Interviewer: What chemical problem does this site pose?

Designer: The target, a DUF6894 family protein from an unclassified Methylobacterium, sets greasy side chains beside a strongly acidic helix and loop. Our antibody Fv has to accommodate both. The structures here are models, so every effect on binding is a prediction.

Interviewer: We have these sequences, numbered sequentially along each chain.

Target: MSERFYFDLTNGLSTISDEVGVSAIDLDDAIRQAGEALAEMREDNELANDADQWMMIIRNASGKTVRVLPVIPRDPAAAMAS

Starting antibody: VH: EVQLQQSGAELVKPGASVKLSCTASGFSILWRKMHWVKQRPEQGLEWIGRILAYLDDTKYDPKFQGKATITADTSSNTAYLQLSSLTSEDTAVYYCARFFEPSYWGQGTTLTVSS VL: DIVLTQSQKFMSTSVGDRVSVTCKASQNVGNRLAWYQQKPGQSPKALIYSTSSRESGVPDRFTGSGSGTDFTLTISNVQSEDLAEYFCQQHYSSLRTFGGGTKLEIK

Co-folded model of the target and the binder:
């Protein structure tokens, strides 16, 4: 009982596209999984210098963009991932 | 359902190389750190290294510099561990893993280096 | 390398007891300390990360505490299925390291 979502990373000029995707119960679950991946990316400073230019795009199985998340949260208190 | 499926047991001769595989299902290795861990019965767990596939960036414990090479093929959702110049010290079980949120480990691959 | 020392290699306890497994880091790792369980014949499984954050599905009788260099995994109301080896791991450095392990025997 799951849907497939795809995460792409983009800065408007370059895009790294996910061809595999993730299994998620719904969009809220896909957003939570994307948030976990983004938090992991930030942990070791792998994106530190230009990370504020990058966004993660969540696409559904039909290829439609259903959410866009910044790599660096603009409101860290609301992220609730603390 | 999430799984990490590792390749089968290997019996190899000293001096050879081997390439172990780890295929993920349920998530994309493009966005998660993929780790490799060595376990010998009396040595516990030894971290070998990890790959960030979206940057093609690897890090290794200094003990494994020159011994281990970690790669990924994101189109097949598979991570690899290549071990070179094998000796009896390389005889172990090798795990691939995603460590947290949540944790997933492969079933392990037994490597035996024997003359 | 950040060295993690589990000074007790073996511990023996009984069902219903409370047991504590310790881990000491060679330098301050903040709260970036995880605990793994490995039952006989199985792959390791994370129990706790970031000192006290329990992984999904881990019973609440497993608790983590500590900070800096001194960390503890506490198992309350020990059950027979808790027979395992327990490893600490620091995830403060991108170069992860594990403790030497503590084998828990259930009488």
């Amino acid at each position: 009982m799951s849907e497939r979502f795809y995460f792409d990373l983009t800065n408007g000029l370059s895009t790294i596209s996910d061809e595999v995707g993730v299994s998620a119960i719904d969009l809220d679950d896909a957003i939570r999984q994307a948030g976990e991946a983004l938090a992991e990316m930030r942990e070791d400073n792998e994106l530190a210098n230009d990370a504020d230019q990058w966004m993660m795009i969540i696409r559904n199985a039909s290829g439609k963009t259903v959410r866009v998340l910044p790599v660096i949260p603009r409101d860290p208190a609301a992220a609730m991932a603390s | 359902e999430v799984q990490l499926q590792q390749s089968g047991a290997e019996l190899v001769k000293p001096g050879a190389s081997v390439k172990l595989s780890c295929t993920a299902s349920g998530f994309s290795i493009l966005w998660r750190k993929m780790h490799w861990v060595k376990q010998r019965p009396e040595q516990g767990l030894e971290w070998i290294g990890r790959i960030l596939a979206y940057l093609d960036d690897t890090k290794y414990d200094p003990k494994f510099q020159g011994k281990a090479t970690i790669t990924a093929d994101t189109s097949s959702n598979t991570a690899y561990l290549q071990l070179s110049s094998l000796t009896s010290e390389d005889t172990a079980v090798y795990y691939c893993a995603r460590f947290f949120e949540p944790s997933y480990w492969g079933q392990g691959t037994t490597l035996t280096v024997s003359s | 390398d950040i060295v993690l020392t589990q000074s007790q290699k073996f511990m023996s306890t009984s069902v219903g007891d409370r047991v504590s497994v310790t881990c000491k880091a060679s330098q301050n790792v903040g709260n970036r300390l995880a605990w793994y369980q490995q039952k006989p014949g199985q792959s390791p499984k994370a129990l706790i990360y970031s000192t006290s954050s329990r992984e999904s599905g881990v019973p609440d009788r497993f608790t983590g505490s500590g900070s800096g260099t001194d960390f503890t995994l506490t198992i309350s109301n020990v059950q027979s299925e808790d027979l395992a080896e327990y490893f600490c791991q620091q995830h403060y450095s991108s170069l992860r390291t594990f403790g030497g392990g503590t084998k828990l025997e259930i009488k």

Does heavy Y54N + light S94N leave affinity intact?

Designer: No, predicted affinity drops sharply. Heavy 54, in CDR-H2, trades target M41 for L9, while light 94, in CDR-L3, goes from resting against target D44 to grazing D44 and E46. Losing the aromatic ring may hurt, but neither substitution is isolated. We keep the starting sequence as parent.

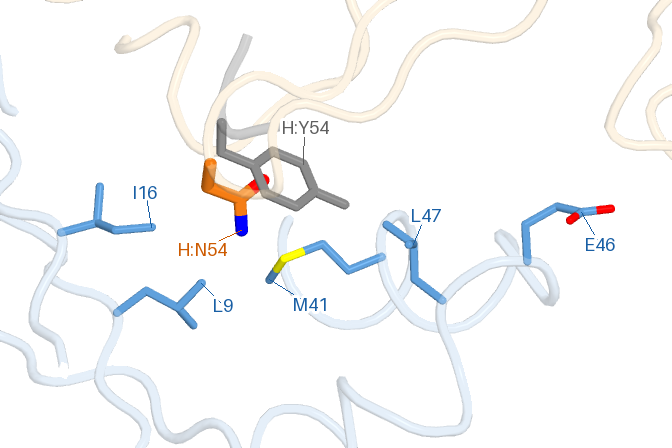
Heavy Y54N near target L9 and M41, with the old side chain gray, the new orange and target residues blue. Here and below, any dashes link polar atoms that lie close in one sampled model; the description keeps to bonds found in a majority of the models.

Interviewer: Does the heavy R32Q + K33R variant bind more tightly than the parent sequence?

Designer: No, about as tightly in the model, so the parent stays. In CDR-H1, glutamine gives up position 32's salt bridge to target E40. Arginine at 33 pairs with target E40 and E46, where lysine paired with E43 and D44. Losses and gains may cancel.

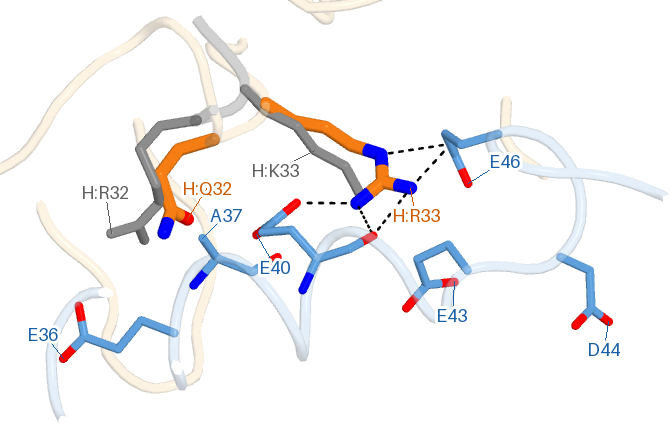
Heavy R32Q + K33R beside target E40, E43, D44 and E46.

Interviewer: Is the effect of heavy L30K + D57S positive, negative or null?

Designer: Positive, by prediction, and this becomes the parent sequence. Heavy L30 lay against target I16 and D18. In a shifted pose, lysine keeps D18 and hydrogen-bonds to the S17 backbone. Heavy 57 has no stable contact either way, though removing an aspartate could ease repulsion from this acidic target. The credit cannot be divided.

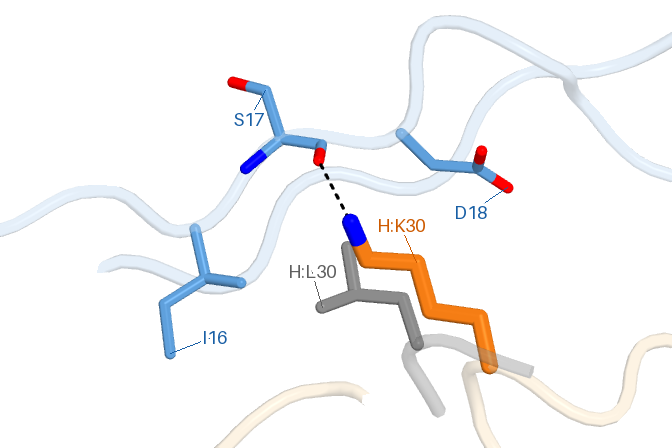
Heavy L30K beside target I16, S17 and D18.

Interviewer: Does affinity survive heavy S28T + L52Q?

Designer: Yes, predicted affinity holds, with no gain to carry forward. Threonine rests on target V22 as serine does. Heavy 52 exchanges nonpolar contact with target E46 for a hydrogen bond, while heavy W31 loses its bond to target D18.

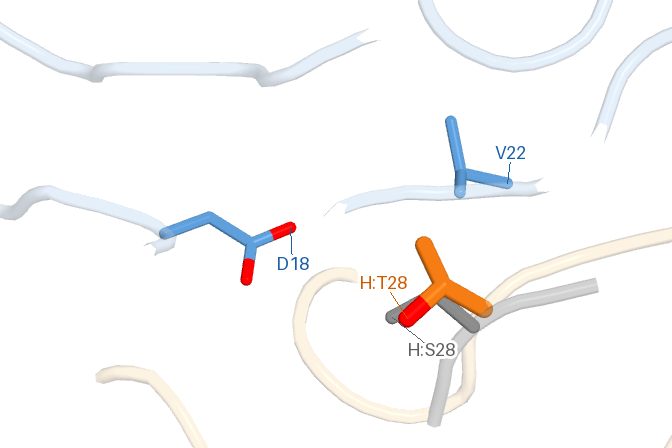
Heavy S28T near target D18 and V22.

Interviewer: Does heavy W31V bind more tightly than the parent?

Designer: No, less tightly in the model, and we drop it. The tryptophan, in CDR-H1, spans target F7, L9, I16, D18, M41 and M56 and hydrogen-bonds to D18. Valine reaches only target L9, I16 and W54, and the pose moves. It is probably too small for this hydrophobic patch.

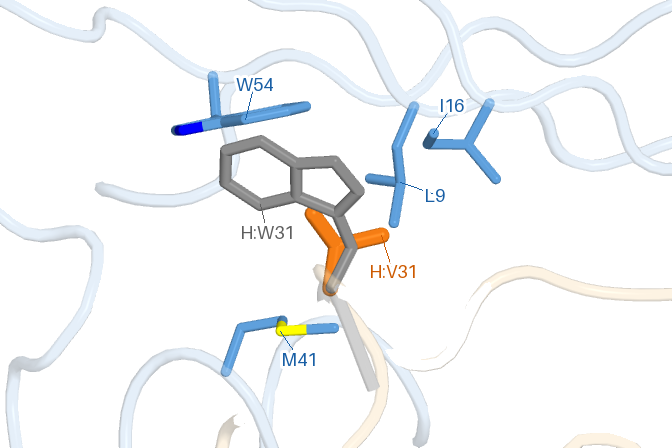
Heavy W31V near target L9, I16, M41 and W54, with the old binder laid onto the new pose.

Interviewer: Which way does heavy Y54F move affinity?

Designer: Steeply down, by prediction, so tyrosine stays. Phenylalanine keeps target L9 and I16 but loses M41, which asparagine also lost. That may matter, yet the missing hydroxyl has no evident hydrogen-bond partner, and the contacts hardly explain so large a fall.

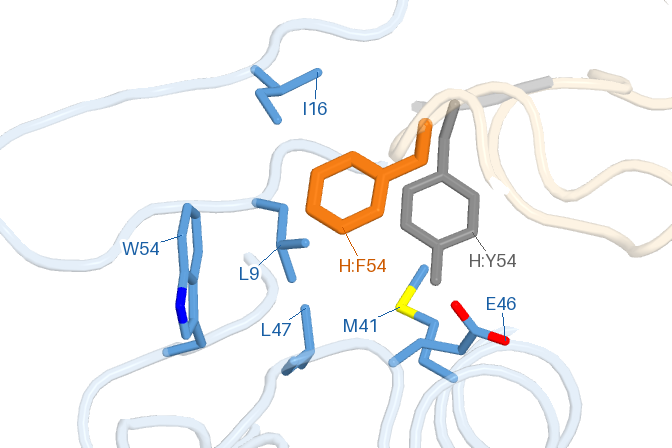
Heavy Y54F among target L9, I16 and M41.

Interviewer: Does light N28Q leave affinity intact?

Designer: Yes, the prediction is essentially unchanged, and we keep the parent. This CDR-L1 asparagine only brushes target M80 and S82, near the C-terminus. Glutamine makes no lasting contact, so little seems to be at stake.

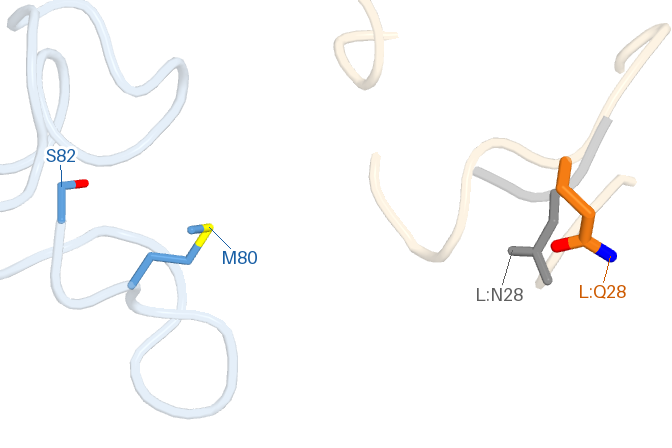
Light N28Q near target M80 and S82.

Interviewer: Does light S94Y tighten binding?

Designer: No, modelled binding is about equal, so serine remains. It skims target D44, and the much larger tyrosine finds no steady partner.

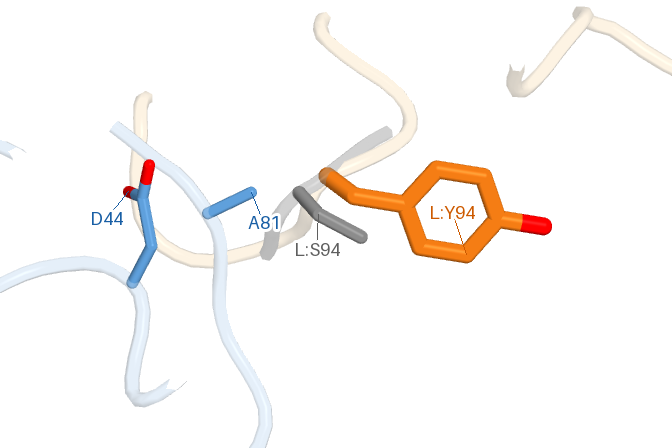
Light S94Y near target D44 and A81.

Interviewer: Is light N31R positive, negative or null?

Designer: Null, as predicted, and it is not kept. Asparagine has no stable contact, whereas arginine reaches target M80. Touching the possibly flexible tail seems to be worth little.

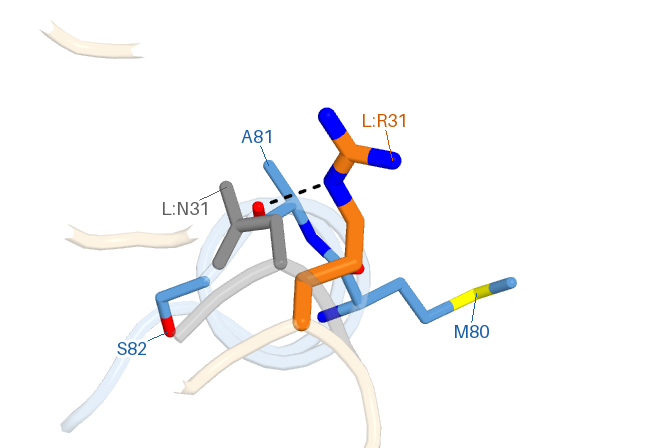
Light N31R near target M80, A81 and S82.

Interviewer: Does affinity hold with heavy R32S + Y54S?

Designer: Yes, it holds in the model, though the parent stays. Heavy 32 loses salt bridges to target E36 and E40, and heavy 54 now only grazes target I16 and M41. Meanwhile heavy L52 settles against target M41, and heavy K33 bonds to the target E43 backbone. These may compensate, so tyrosine is not indispensable in every context.

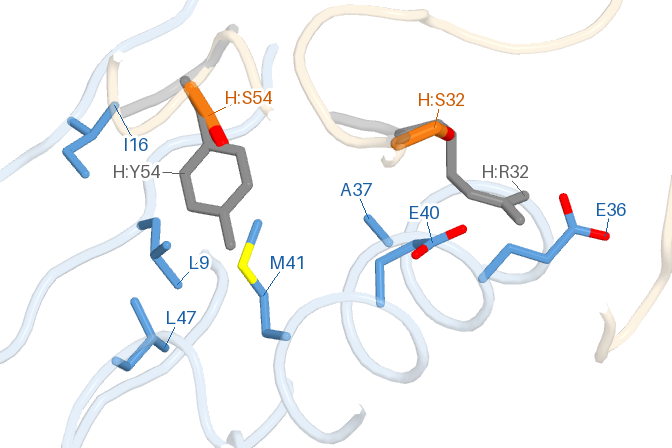
Heavy R32S + Y54S near target I16, E36, E40 and M41.

Interviewer: Does heavy K59F + light G30Y bind more tightly than the parent sequence?

Designer: No, just as tightly by prediction, so neither is adopted. Heavy 59 loses its salt bridge to target E46. Light 30 goes from brushing target A79 to lying against A79, M80 and S82. The changes may offset each other, or both may be minor.

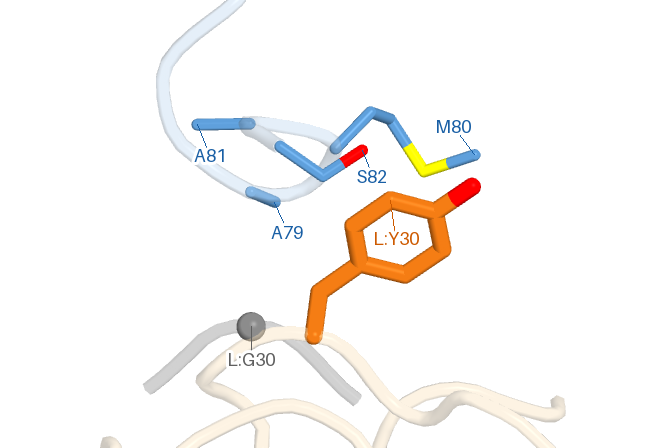
Light G30Y beside target A79, M80, A81 and S82.

Interviewer: What is the effect of heavy E101D + light N28L?

Designer: The computed effect is null, and the parent stands. Either acid at heavy 101, in CDR-H3, scarcely reaches target E36, and the charge is the same. Leucine at light 28 loses faint contacts with target M80 and S82.

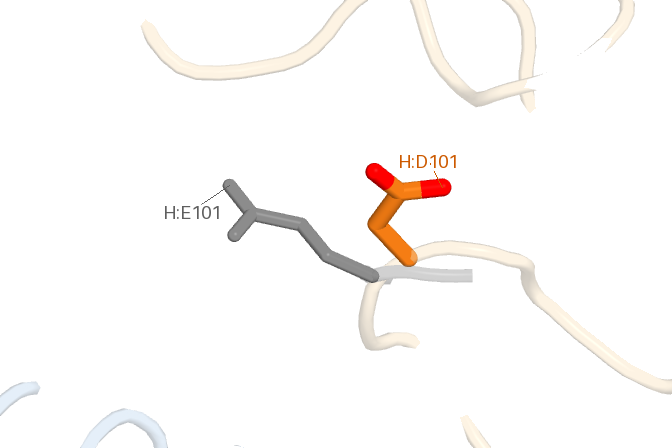
Heavy E101D, with no target residue close enough to be drawn.

Interviewer: Does heavy K33R alone leave affinity intact?

Designer: Predicted affinity actually increases, and this becomes the parent sequence. Arginine retains lysine's hydrogen bonds with target E40 and salt bridge to D44, adding a salt bridge to E40 and a bond to the E43 backbone. Its broad guanidinium group can serve several oxygens at once, which probably suits this acidic cluster. Its earlier neutral showing came with heavy R32Q and a different parent, and either could have masked the benefit.

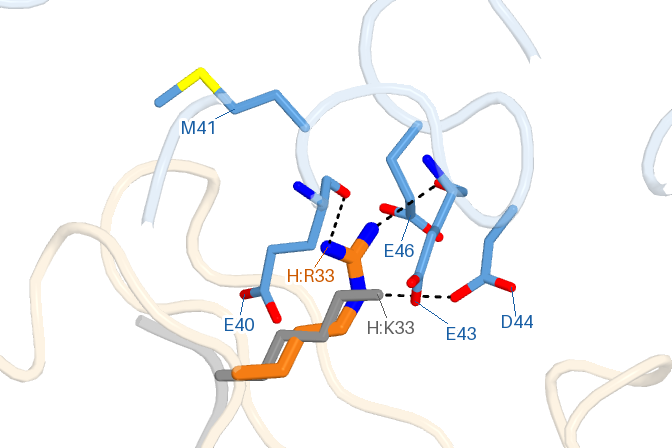
Heavy K33R among target E40, E43, D44 and E46.

Interviewer: Does heavy K30L + W31V bind more tightly than that parent?

Designer: No, far less tightly in the model, so both are discarded. Leucine returns to target I16 and D18 but lacks the S17 backbone bond. Valine exchanges the whole tryptophan patch for target A37, and the pose shifts. The fall exceeds that of heavy W31V alone, hinting that lysine contributes, although the parents differ.

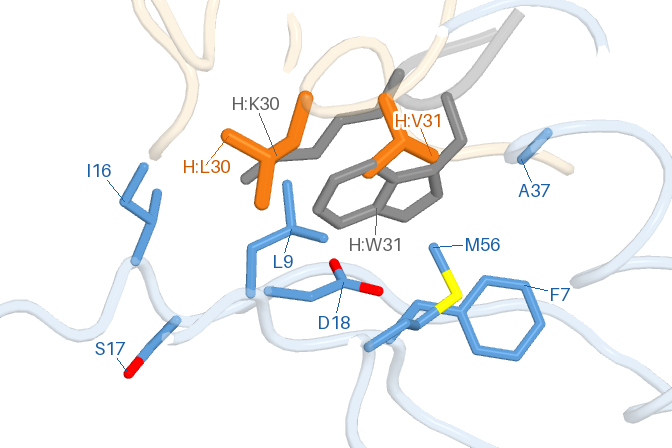
Heavy K30L + W31V near target I16, S17, D18 and A37.

Interviewer: Is heavy S28A + light S93R positive, negative or null?

Designer: Null in the prediction, so the parent is unchanged. Heavy 28 skims target V22 and Q33 with either side chain, and light 93 finds no stable partner before or after. Extra positive charge apparently needs an acid within reach.

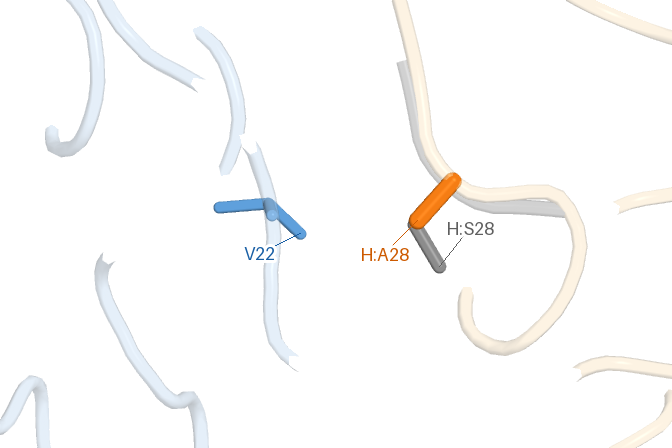
Heavy S28A near target V22.

Interviewer: Does heavy W31Y preserve affinity?

Designer: No, predicted affinity falls a long way, and tryptophan stays. Tyrosine keeps target F7 and the D18 hydrogen bond, but the pose shifts, and it exchanges L9, I16, M41 and M56 for V22 and A37. Together with valine, this suggests that the patch needs the indole's size and shape.

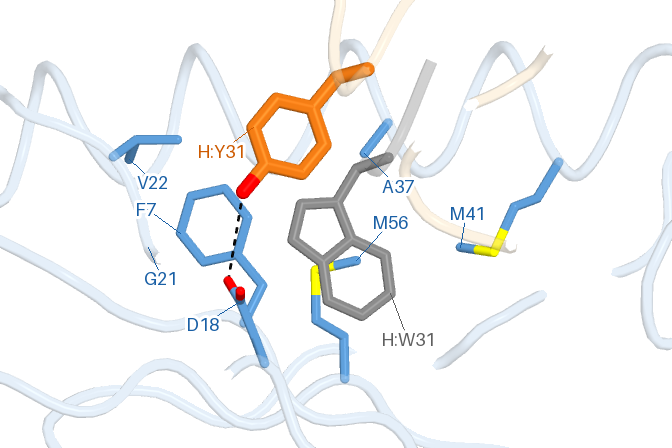
Heavy W31Y near target F7, D18, V22 and A37.

Interviewer: Which design comes out best overall?

Designer: The one carrying heavy L30K + K33R + D57S, with the light chain unchanged. It is predicted to bind better than the start, with a confidently modelled interface.

Final antibody: VH: EVQLQQSGAELVKPGASVKLSCTASGFSIKWRRMHWVKQRPEQGLEWIGRILAYLDSTKYDPKFQGKATITADTSSNTAYLQLSSLTSEDTAVYYCARFFEPSYWGQGTTLTVSS VL: DIVLTQSQKFMSTSVGDRVSVTCKASQNVGNRLAWYQQKPGQSPKALIYSTSSRESGVPDRFTGSGSGTDFTLTISNVQSEDLAEYFCQQHYSSLRTFGGGTKLEIK

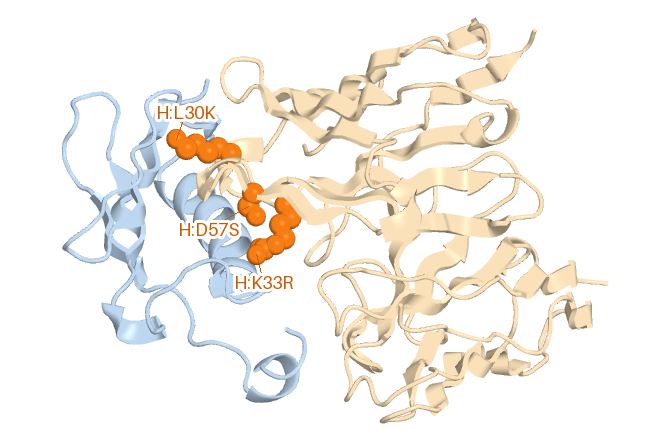
The final complex, with the target pale blue, the binder pale orange and side chains that differ from the start as orange spheres.

Interviewer: What does this target want from a binder?

Designer: The predictions favor tryptophan at heavy 31, covering target F7, L9, I16, M41 and M56, with heavy Y54 alongside. They favor arginine at heavy 33, engaging target E40, E43 and D44. Lysine at heavy 30 reaches the target S17 backbone and serine at heavy 57 ends up bonding to target E46, though their benefit appears only as a pair. Heavy R50, heavy R98 and light R96 also meet target acids, but remain untested.

The models argue against valine or tyrosine at heavy 31 and phenylalanine at heavy 54, and make asparagine there suspect. They offer little reward for extra contact with the target's tail, or for bulk and charge that find no partner.